# Changes to a minibinder against a streptococcal YlbF family regulator

The target was a YlbF family regulator from Streptococcus.

Target sequence: MNTPHQDLQKAKEELIDLLKHHEAVLAFQEAEKAIGQVPQISHLAGHMKAYQQEAVLFQKIEKQRAYEEAGEQADLIQHELENLPIVQDYRQKMQDASDLIQYVTKSIEERINEELRHG

Starting minibinder: SKKKMLKKIKKKFKKNKKIRRKAFKKMQKKMRNPIFNLSLGDSYKLFMEVFESNLEGYLETYIALKKVKKKK

Predicted structure:
Amino acid sequence: MNTPHQDLQKAKEELIDLLKHHEAVLAFQEAEKAIGQVPQISHLAGHMKAYQQEAVLFQKIEKQRAYEEAGEQADLIQHELENLPIVQDYRQKMQDASDLIQYVTKSIEERINEELRHG
Amino acid sequence: SKKKMLKKIKKKFKKNKKIRRKAFKKMQKKMRNPIFNLSLGDSYKLFMEVFESNLEGYLETYIALKKVKKKK
Repeated sequence: MNTPHQDLQKAKEELIDLLKHHEAVLAFQEAEKAIGQVPQISHLAGHMKAYQQEAVLFQKIEKQRAYEEAGEQADLIQHELENLPIVQDYRQKMQDASDLIQYVTKSIEERINEELRHG
Repeated sequence: SKKKMLKKIKKKFKKNKKIRRKAFKKMQKKMRNPIFNLSLGDSYKLFMEVFESNLEGYLETYIALKKVKKKK
């Protein structure tokens, strides 16, 4: 016999476990792992971050030309990253998993609303 | 009383639903727009953490409703 708190925890754990094994969530997790193991992507992302940090510094010390150049380099790298097929695949998988979670969340909200209307 | 308990639950649910929907949309926007989070590997963790927190709140509400309606 479970307490109300134990019932809640069990129901939460069961639903999370079901979702973690859902195809869309597994695909998102795998895509994130794959993109994190590509040296080209981590190299480009590191360089983009370095230029963004340089731009912040140059803006603070009022070096306008250096600020503009650092920002331009960061933008070029961001554009290159966004055009990589593996990055585009990751973005789609993330959106698919997000859509699934939204659907589940809205289903739960609707069930609660129904219970409130009848009670 | 049953009616008083249901009214309390309904009021809390509506307030918390607004807050949770905002948090989820903000998380989605953050992940989508800077989709290339420079700390690659954290997006799945953040996604699941926000979902787990929202889920716990909704399940608490559902269980409370079922118990009140069972008490006749």

All structures and binding outcomes described here were predicted by computation, and none was measured in an assay.

## Phe47Arg/Lys66Arg

Phe47Arg/Lys66Arg was predicted to bind worse than the starting design, which remained the reference, the best design so far. In the binder's second helix, Phe47 had rested against target Phe28, Ala97, Ser98 and Ile101. Arginine hydrogen-bonded to Ser98 but left Phe28 and Ala97, and the binder shifted. Charge probably suited this largely nonpolar patch poorly, although binder Arg66, which found no stable partner, may have contributed.

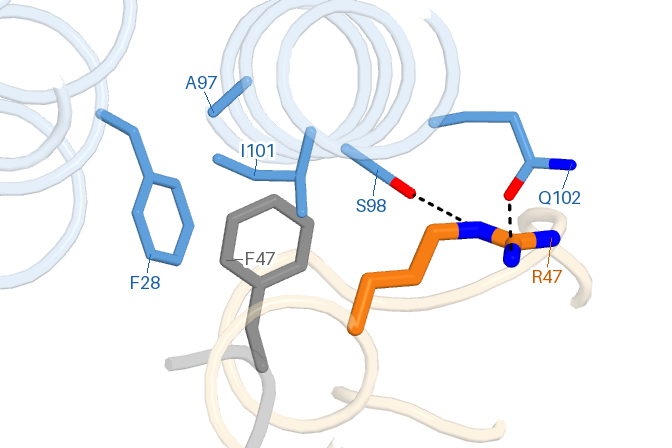
Phe47Arg, with the old side chain gray, the new one orange, and target Phe28, Ala97, Ser98, Ile101 and Gln102 blue. Each close-up shows one of several predicted models, with close polar atoms joined by dashes; the text counts only contacts that most of the models share.

## Ser43Tyr

Ser43Tyr was predicted to be neutral and was not kept. Early in the second helix, serine had touched target Phe28 and hydrogen-bonded to Tyr90. Tyrosine retained the backbone bond to target Glu32 and leaned on Met94 instead, apparently an even trade.

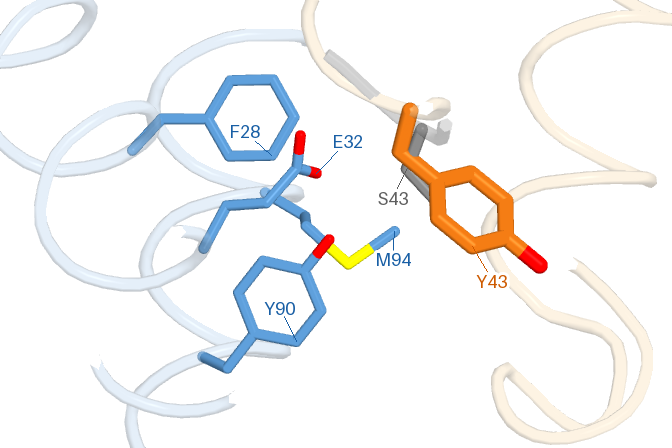
Ser43Tyr beside target Phe28, Glu32, Tyr90 and Met94.

## Gly41Lys

Gly41Lys was expected neither to help nor to hurt. This binder loop position only grazed target Glu32 with either residue, and the added positive charge formed no salt bridge.

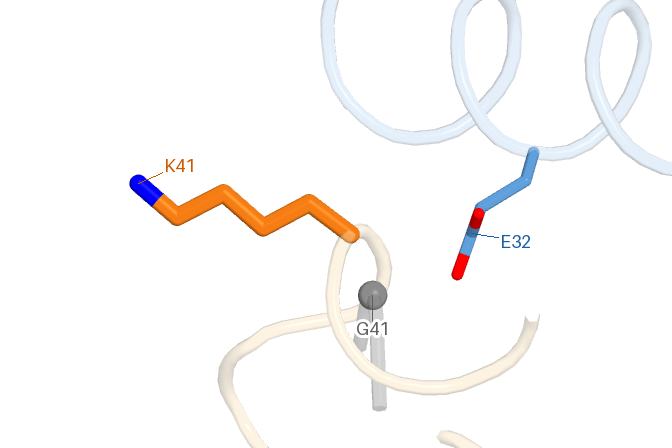
Gly41Lys near target Glu32.

## Gln28Asn

Gln28Asn left predicted binding about the same. In the binder's first helix, glutamine had lacked a consistent partner, whereas asparagine hydrogen-bonded to target Ser98. Such a bond may do little more than replace one to water.

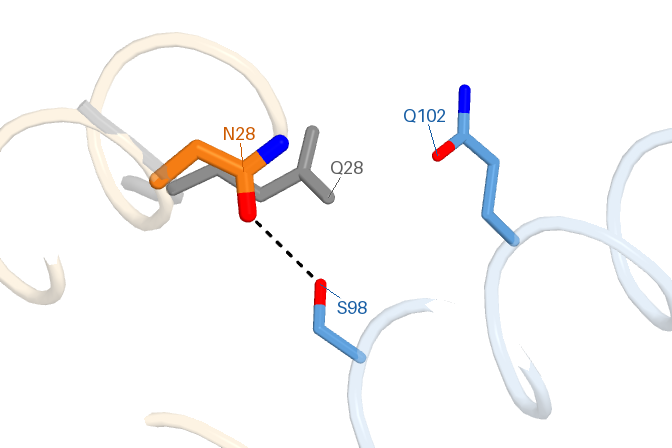
Gln28Asn with target Ser98 and Gln102.

## Tyr58Arg

Tyr58Arg was predicted to impair binding. The second-helix tyrosine had lain across target Thr105, Ile108 and Ile112 while hydrogen-bonding to Glu109. Arginine made a salt bridge with Glu109 but lost Ile112, suggesting that the ring's nonpolar surface was worth more than a charge pair.

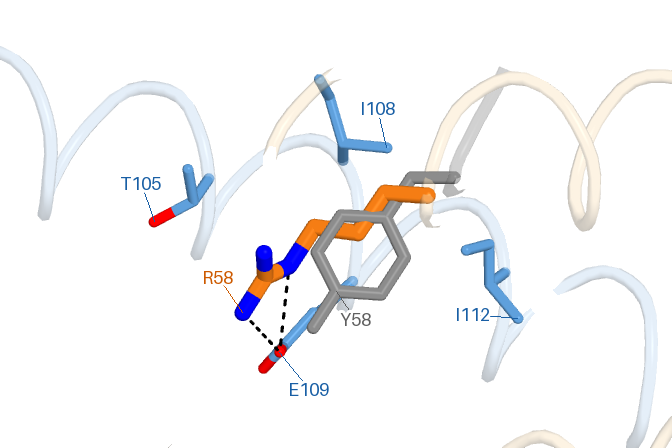
Tyr58Arg against target Thr105, Ile108, Glu109 and Ile112.

## Phe36Leu/Glu56Phe

The Phe36Leu/Glu56Phe candidate was predicted to bind more weakly. Binder loop residue 36 exchanged target Leu81 for Met48 and Gln52. In the second helix, Phe56 still touched target Lys12 but could not reproduce glutamate's salt bridge. Either change could have been responsible.

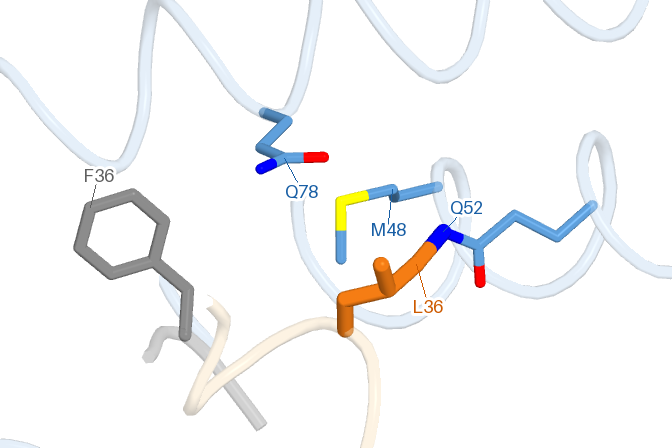
Phe36Leu, with the old binder overlaid on the new pose, near target Met48, Gln52 and Gln78.

## Tyr44Asn

Tyr44Asn was predicted to bind about as well as the reference. Asparagine preserved this second-helix position's contacts with target Phe28, Gln29 and Glu32 and added a hydrogen bond to Gln29, while binder Ser43 lost its bond to target Tyr90. The ring seemed dispensable.

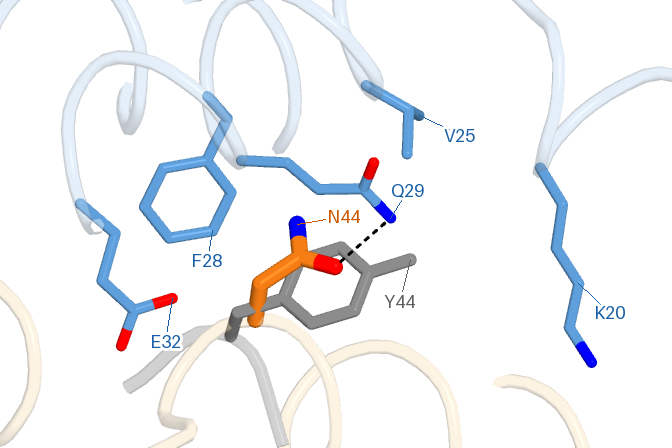
Tyr44Asn beside target Phe28, Gln29 and Glu32.

## Leu6Asn/Arg32Val

Leu6Asn/Arg32Val was predicted to be strongly deleterious. At opposite ends of the binder's first helix, Asn6 largely gave up leucine's contact with target Gly119, and Val32 made a backbone hydrogen bond to target Arg91, which arginine had only brushed. Binder Lys69 also lost its bond to the backbone of target Glu115. These modest differences did not explain so large an effect.

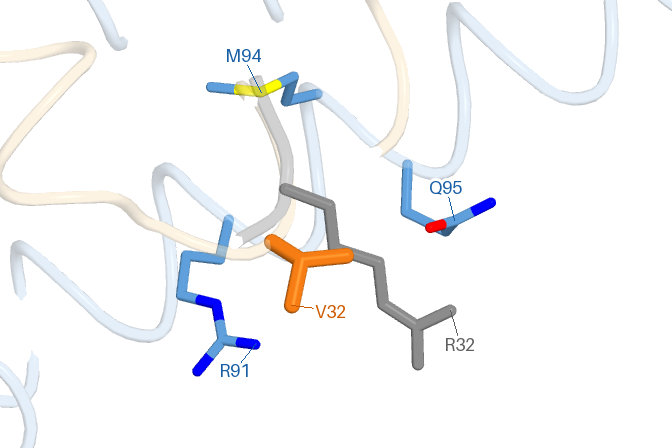
Arg32Val near target Arg91, Met94 and Gln95.

## Met48Asp/Leu59Glu

Met48Asp/Leu59Glu was expected to hurt binding severely. In the second helix, Met48 had touched target Lys20, and Leu59 had nestled among target Leu8, Ala11 and Lys12. The new carboxylates paired with those lysines, while binder Glu56 lost its own bridge to Lys12. The new salt bridges probably could not repay the loss of hydrophobic packing and the cost of desolvating charges.

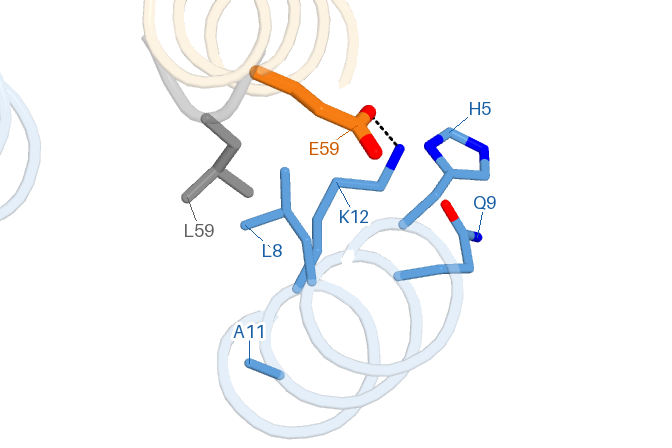
Leu59Glu among target Leu8, Ala11 and Lys12.

## Phe24Gln

Phe24Gln made no appreciable difference to predicted binding. From the first helix, glutamine maintained the ring's contact with target Gln102 and added a hydrogen bond, so this polar neighbor appeared to accept either chemistry.

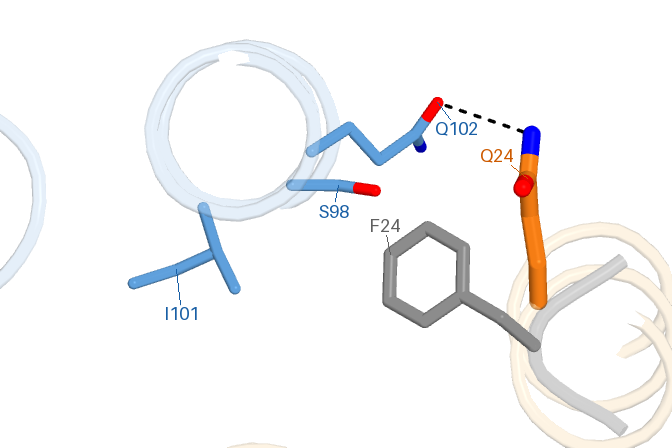
Phe24Gln with target Ser98, Ile101 and Gln102.

## Phe13Asn/Lys66Tyr

Weaker binding was predicted for Phe13Asn/Lys66Tyr. First-helix Phe13 had spanned target Glu109, Ile112, Asn113 and Leu116, whereas asparagine reached only Leu116. Binder Tyr66 removed a positive charge near target Arg111 and touched Pro4. Losing the phenylalanine was the likelier cause, though this candidate did not isolate it.

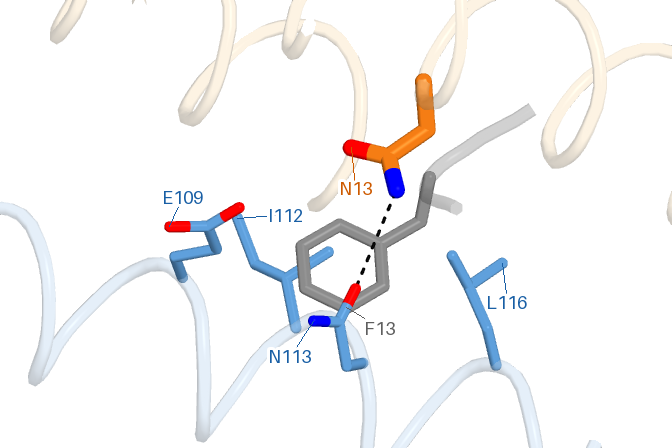
Phe13Asn facing target Glu109, Ile112, Asn113 and Leu116.

## Lys10Phe

Lys10Phe was predicted to be deleterious. Both side chains reached from the first helix to target Leu116, so the contacts offered no explanation. A hydrophobic neighbor alone was evidently not enough to favor a ring.

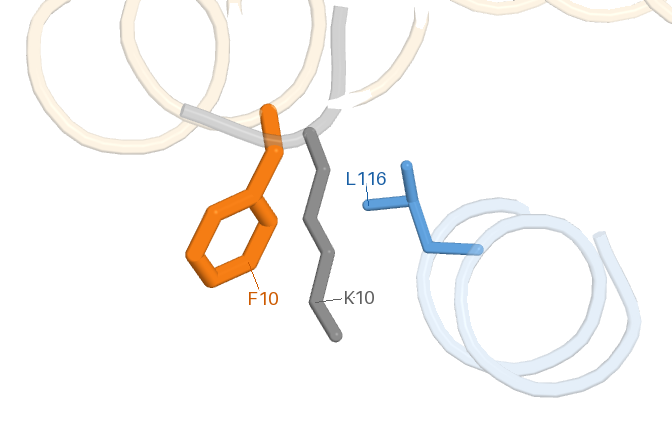
Lys10Phe next to target Leu116.

## Met48Phe

Met48Phe was predicted to improve binding, and this candidate became the reference. Methionine had contacted only target Lys20, while the ring also reached Leu19 and Val25, plausibly filling out a hydrophobic patch under the second helix. Binder Phe24 and Gln28 also gained contact with target Ser98.

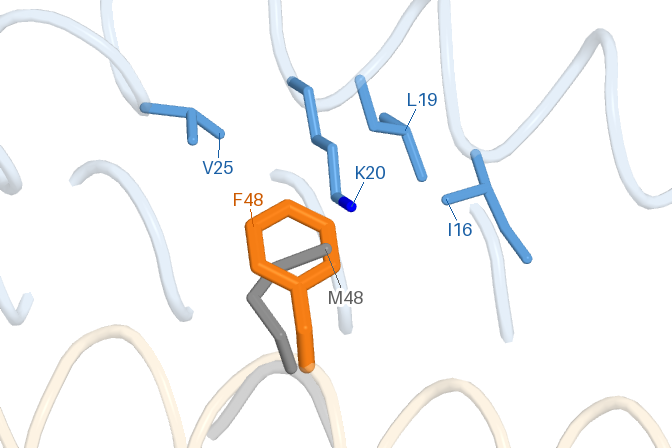
Met48Phe against target Ile16, Leu19, Lys20 and Val25.

## Met31Tyr/Phe47Tyr

Met31Tyr/Phe47Tyr was predicted to bind worse than the new reference. Late in the first helix, Tyr31 lost methionine's packing against target Phe28 and Met94. Binder Tyr47 touched those residues but withdrew from target Ala97, Ser98 and Ile101. This patch may have had little room for extra bulk or hydroxyl groups.

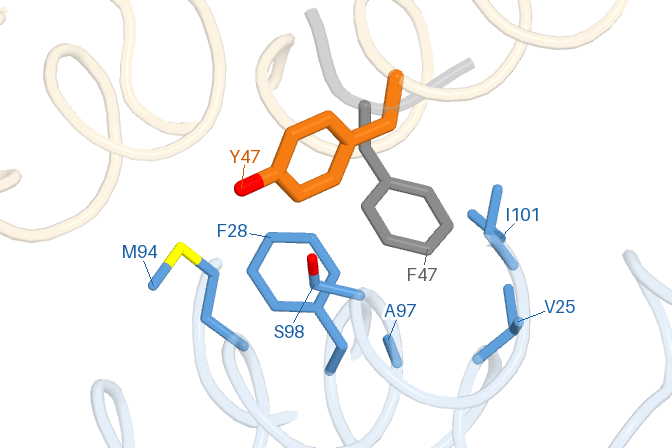
Phe47Tyr amid target Phe28, Met94, Ala97, Ser98 and Ile101.

## Thr61Glu/Ile63Leu

Thr61Glu/Ile63Leu was predicted to bind more tightly, and both second-helix changes joined Met48Phe in the reference. Glu61 gave up threonine's contact with target Ile112, and Leu63 met target His5 and Leu8 as isoleucine had. Nearby, binder Tyr62 gained target Ile112, and binder Leu65 gained target Glu115. The helix may have settled more favorably, but neither change could be credited alone.

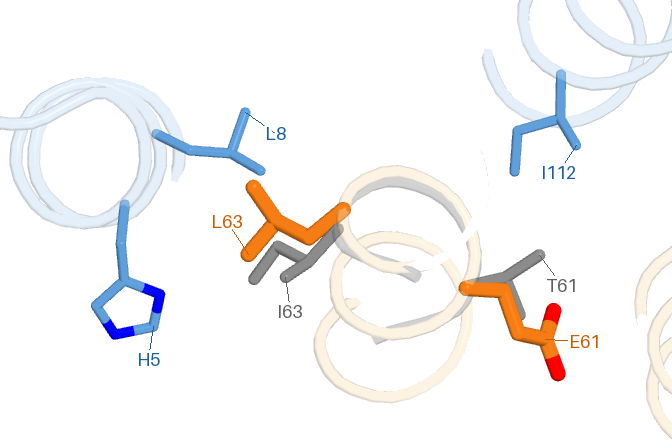
Thr61Glu/Ile63Leu with target His5, Leu8 and Ile112.

## Phe13His

Phe13His was expected to hurt. Histidine stayed against target Ile112 and Leu116 and hydrogen-bonded to Asn113, but no longer reached Glu109. Like asparagine earlier, a smaller, more polar residue seemed to cover this surface less well.

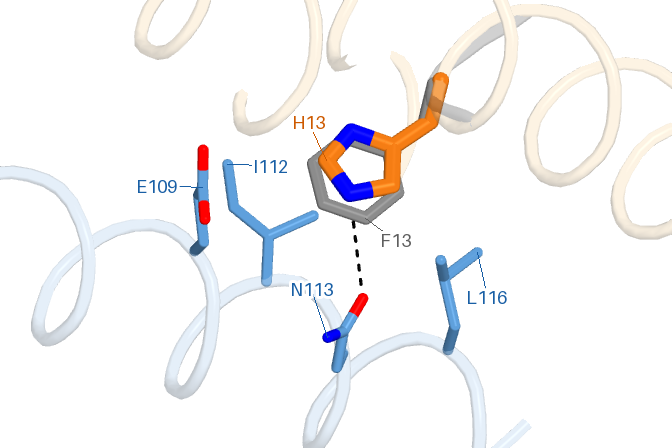
Phe13His beside target Glu109, Ile112, Asn113 and Leu116.

## Pro34Ala

Pro34Ala was predicted to be neutral, and the reference stood. Alanine loosened the binder loop's contact with target Tyr90. Gains elsewhere, including a salt bridge from binder Lys17 to target Glu109, may have offset this and the reduced packing of binder Phe13.

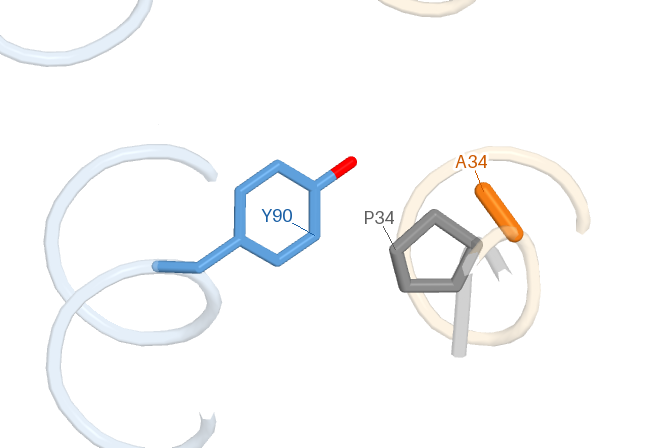
Pro34Ala near target Tyr90.

## Phe13His/Arg32Tyr

Phe13His/Arg32Tyr was predicted to impair binding. Binder Tyr32 kept arginine's contacts with target Arg91 and Met94 and removed a like-charge pairing with Arg91. Histidine behaved as it had alone, so any electrostatic relief apparently failed to make up for it.

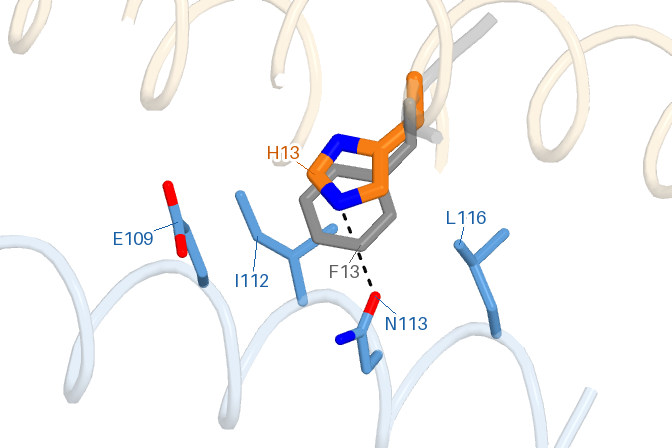
Phe13His in the paired change, with target Glu109, Ile112, Asn113 and Leu116.

## Tyr44Ser/Glu56Leu

The Tyr44Ser/Glu56Leu candidate was predicted to bind more weakly. Binder Ser44 preserved tyrosine's contacts and added a hydrogen bond to target Glu32. Binder Leu56 still touched target Lys12 but forfeited the salt bridge, along with a hydrogen bond to target Gln9. Since position 44 had tolerated asparagine, losing the glutamate was the more plausible cause, though it was never tested alone.

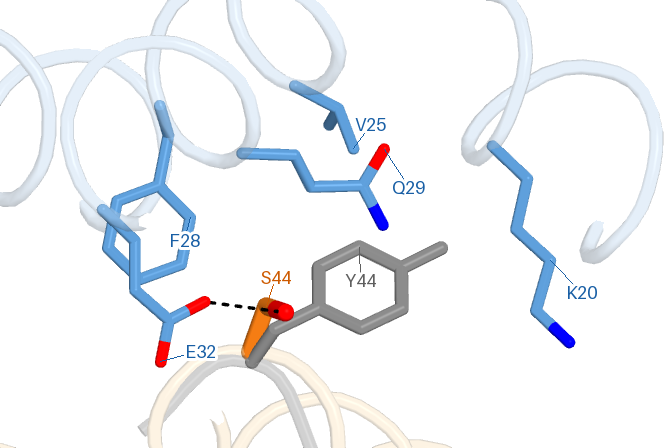
Tyr44Ser alongside target Phe28, Gln29 and Glu32.

## Met48Phe/Thr61Glu/Ile63Leu

The best design overall carried Met48Phe/Thr61Glu/Ile63Leu. It was predicted to bind far better than the starting design, and its interface was modelled with confidence.

Final sequence: SKKKMLKKIKKKFKKNKKIRRKAFKKMQKKMRNPIFNLSLGDSYKLFFEVFESNLEGYLEEYLALKKVKKKK

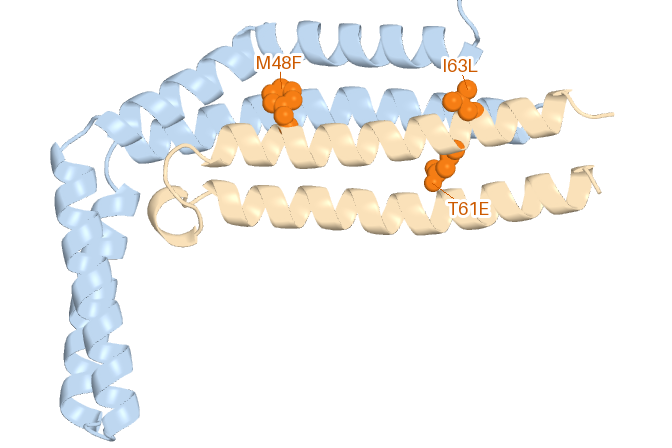
The final complex, with the target pale blue, the binder pale orange, and the Met48Phe, Thr61Glu and Ile63Leu side chains as orange spheres.

The predictions favored a hydrophobic face along the binder's second helix. Phenylalanine suited position 47, against target Phe28, Ala97 and Ile101, and position 48, against target Leu19 and Val25. Tyrosine suited position 58, combining packing with a hydrogen bond to target Glu109. Binder Phe51 and Leu55, never varied, continued this face toward Leu59 and Leu63, the last favored together with Glu61. On the first helix, Phe13 was preferred over smaller polar residues for covering target Ile112 and Leu116.

Among polar contacts, binder Glu56 appeared worth keeping opposite target Lys12 and Gln9. Binder positions 24, 28, 34, 41, 43 and 44 each tolerated a substitution without predicted gain. Above all, the predictions argued against putting charged or polar side chains in place of the packing residues at binder positions 13, 47, 48, 58 and 59, even when the exchange offered a new hydrogen bond or salt bridge.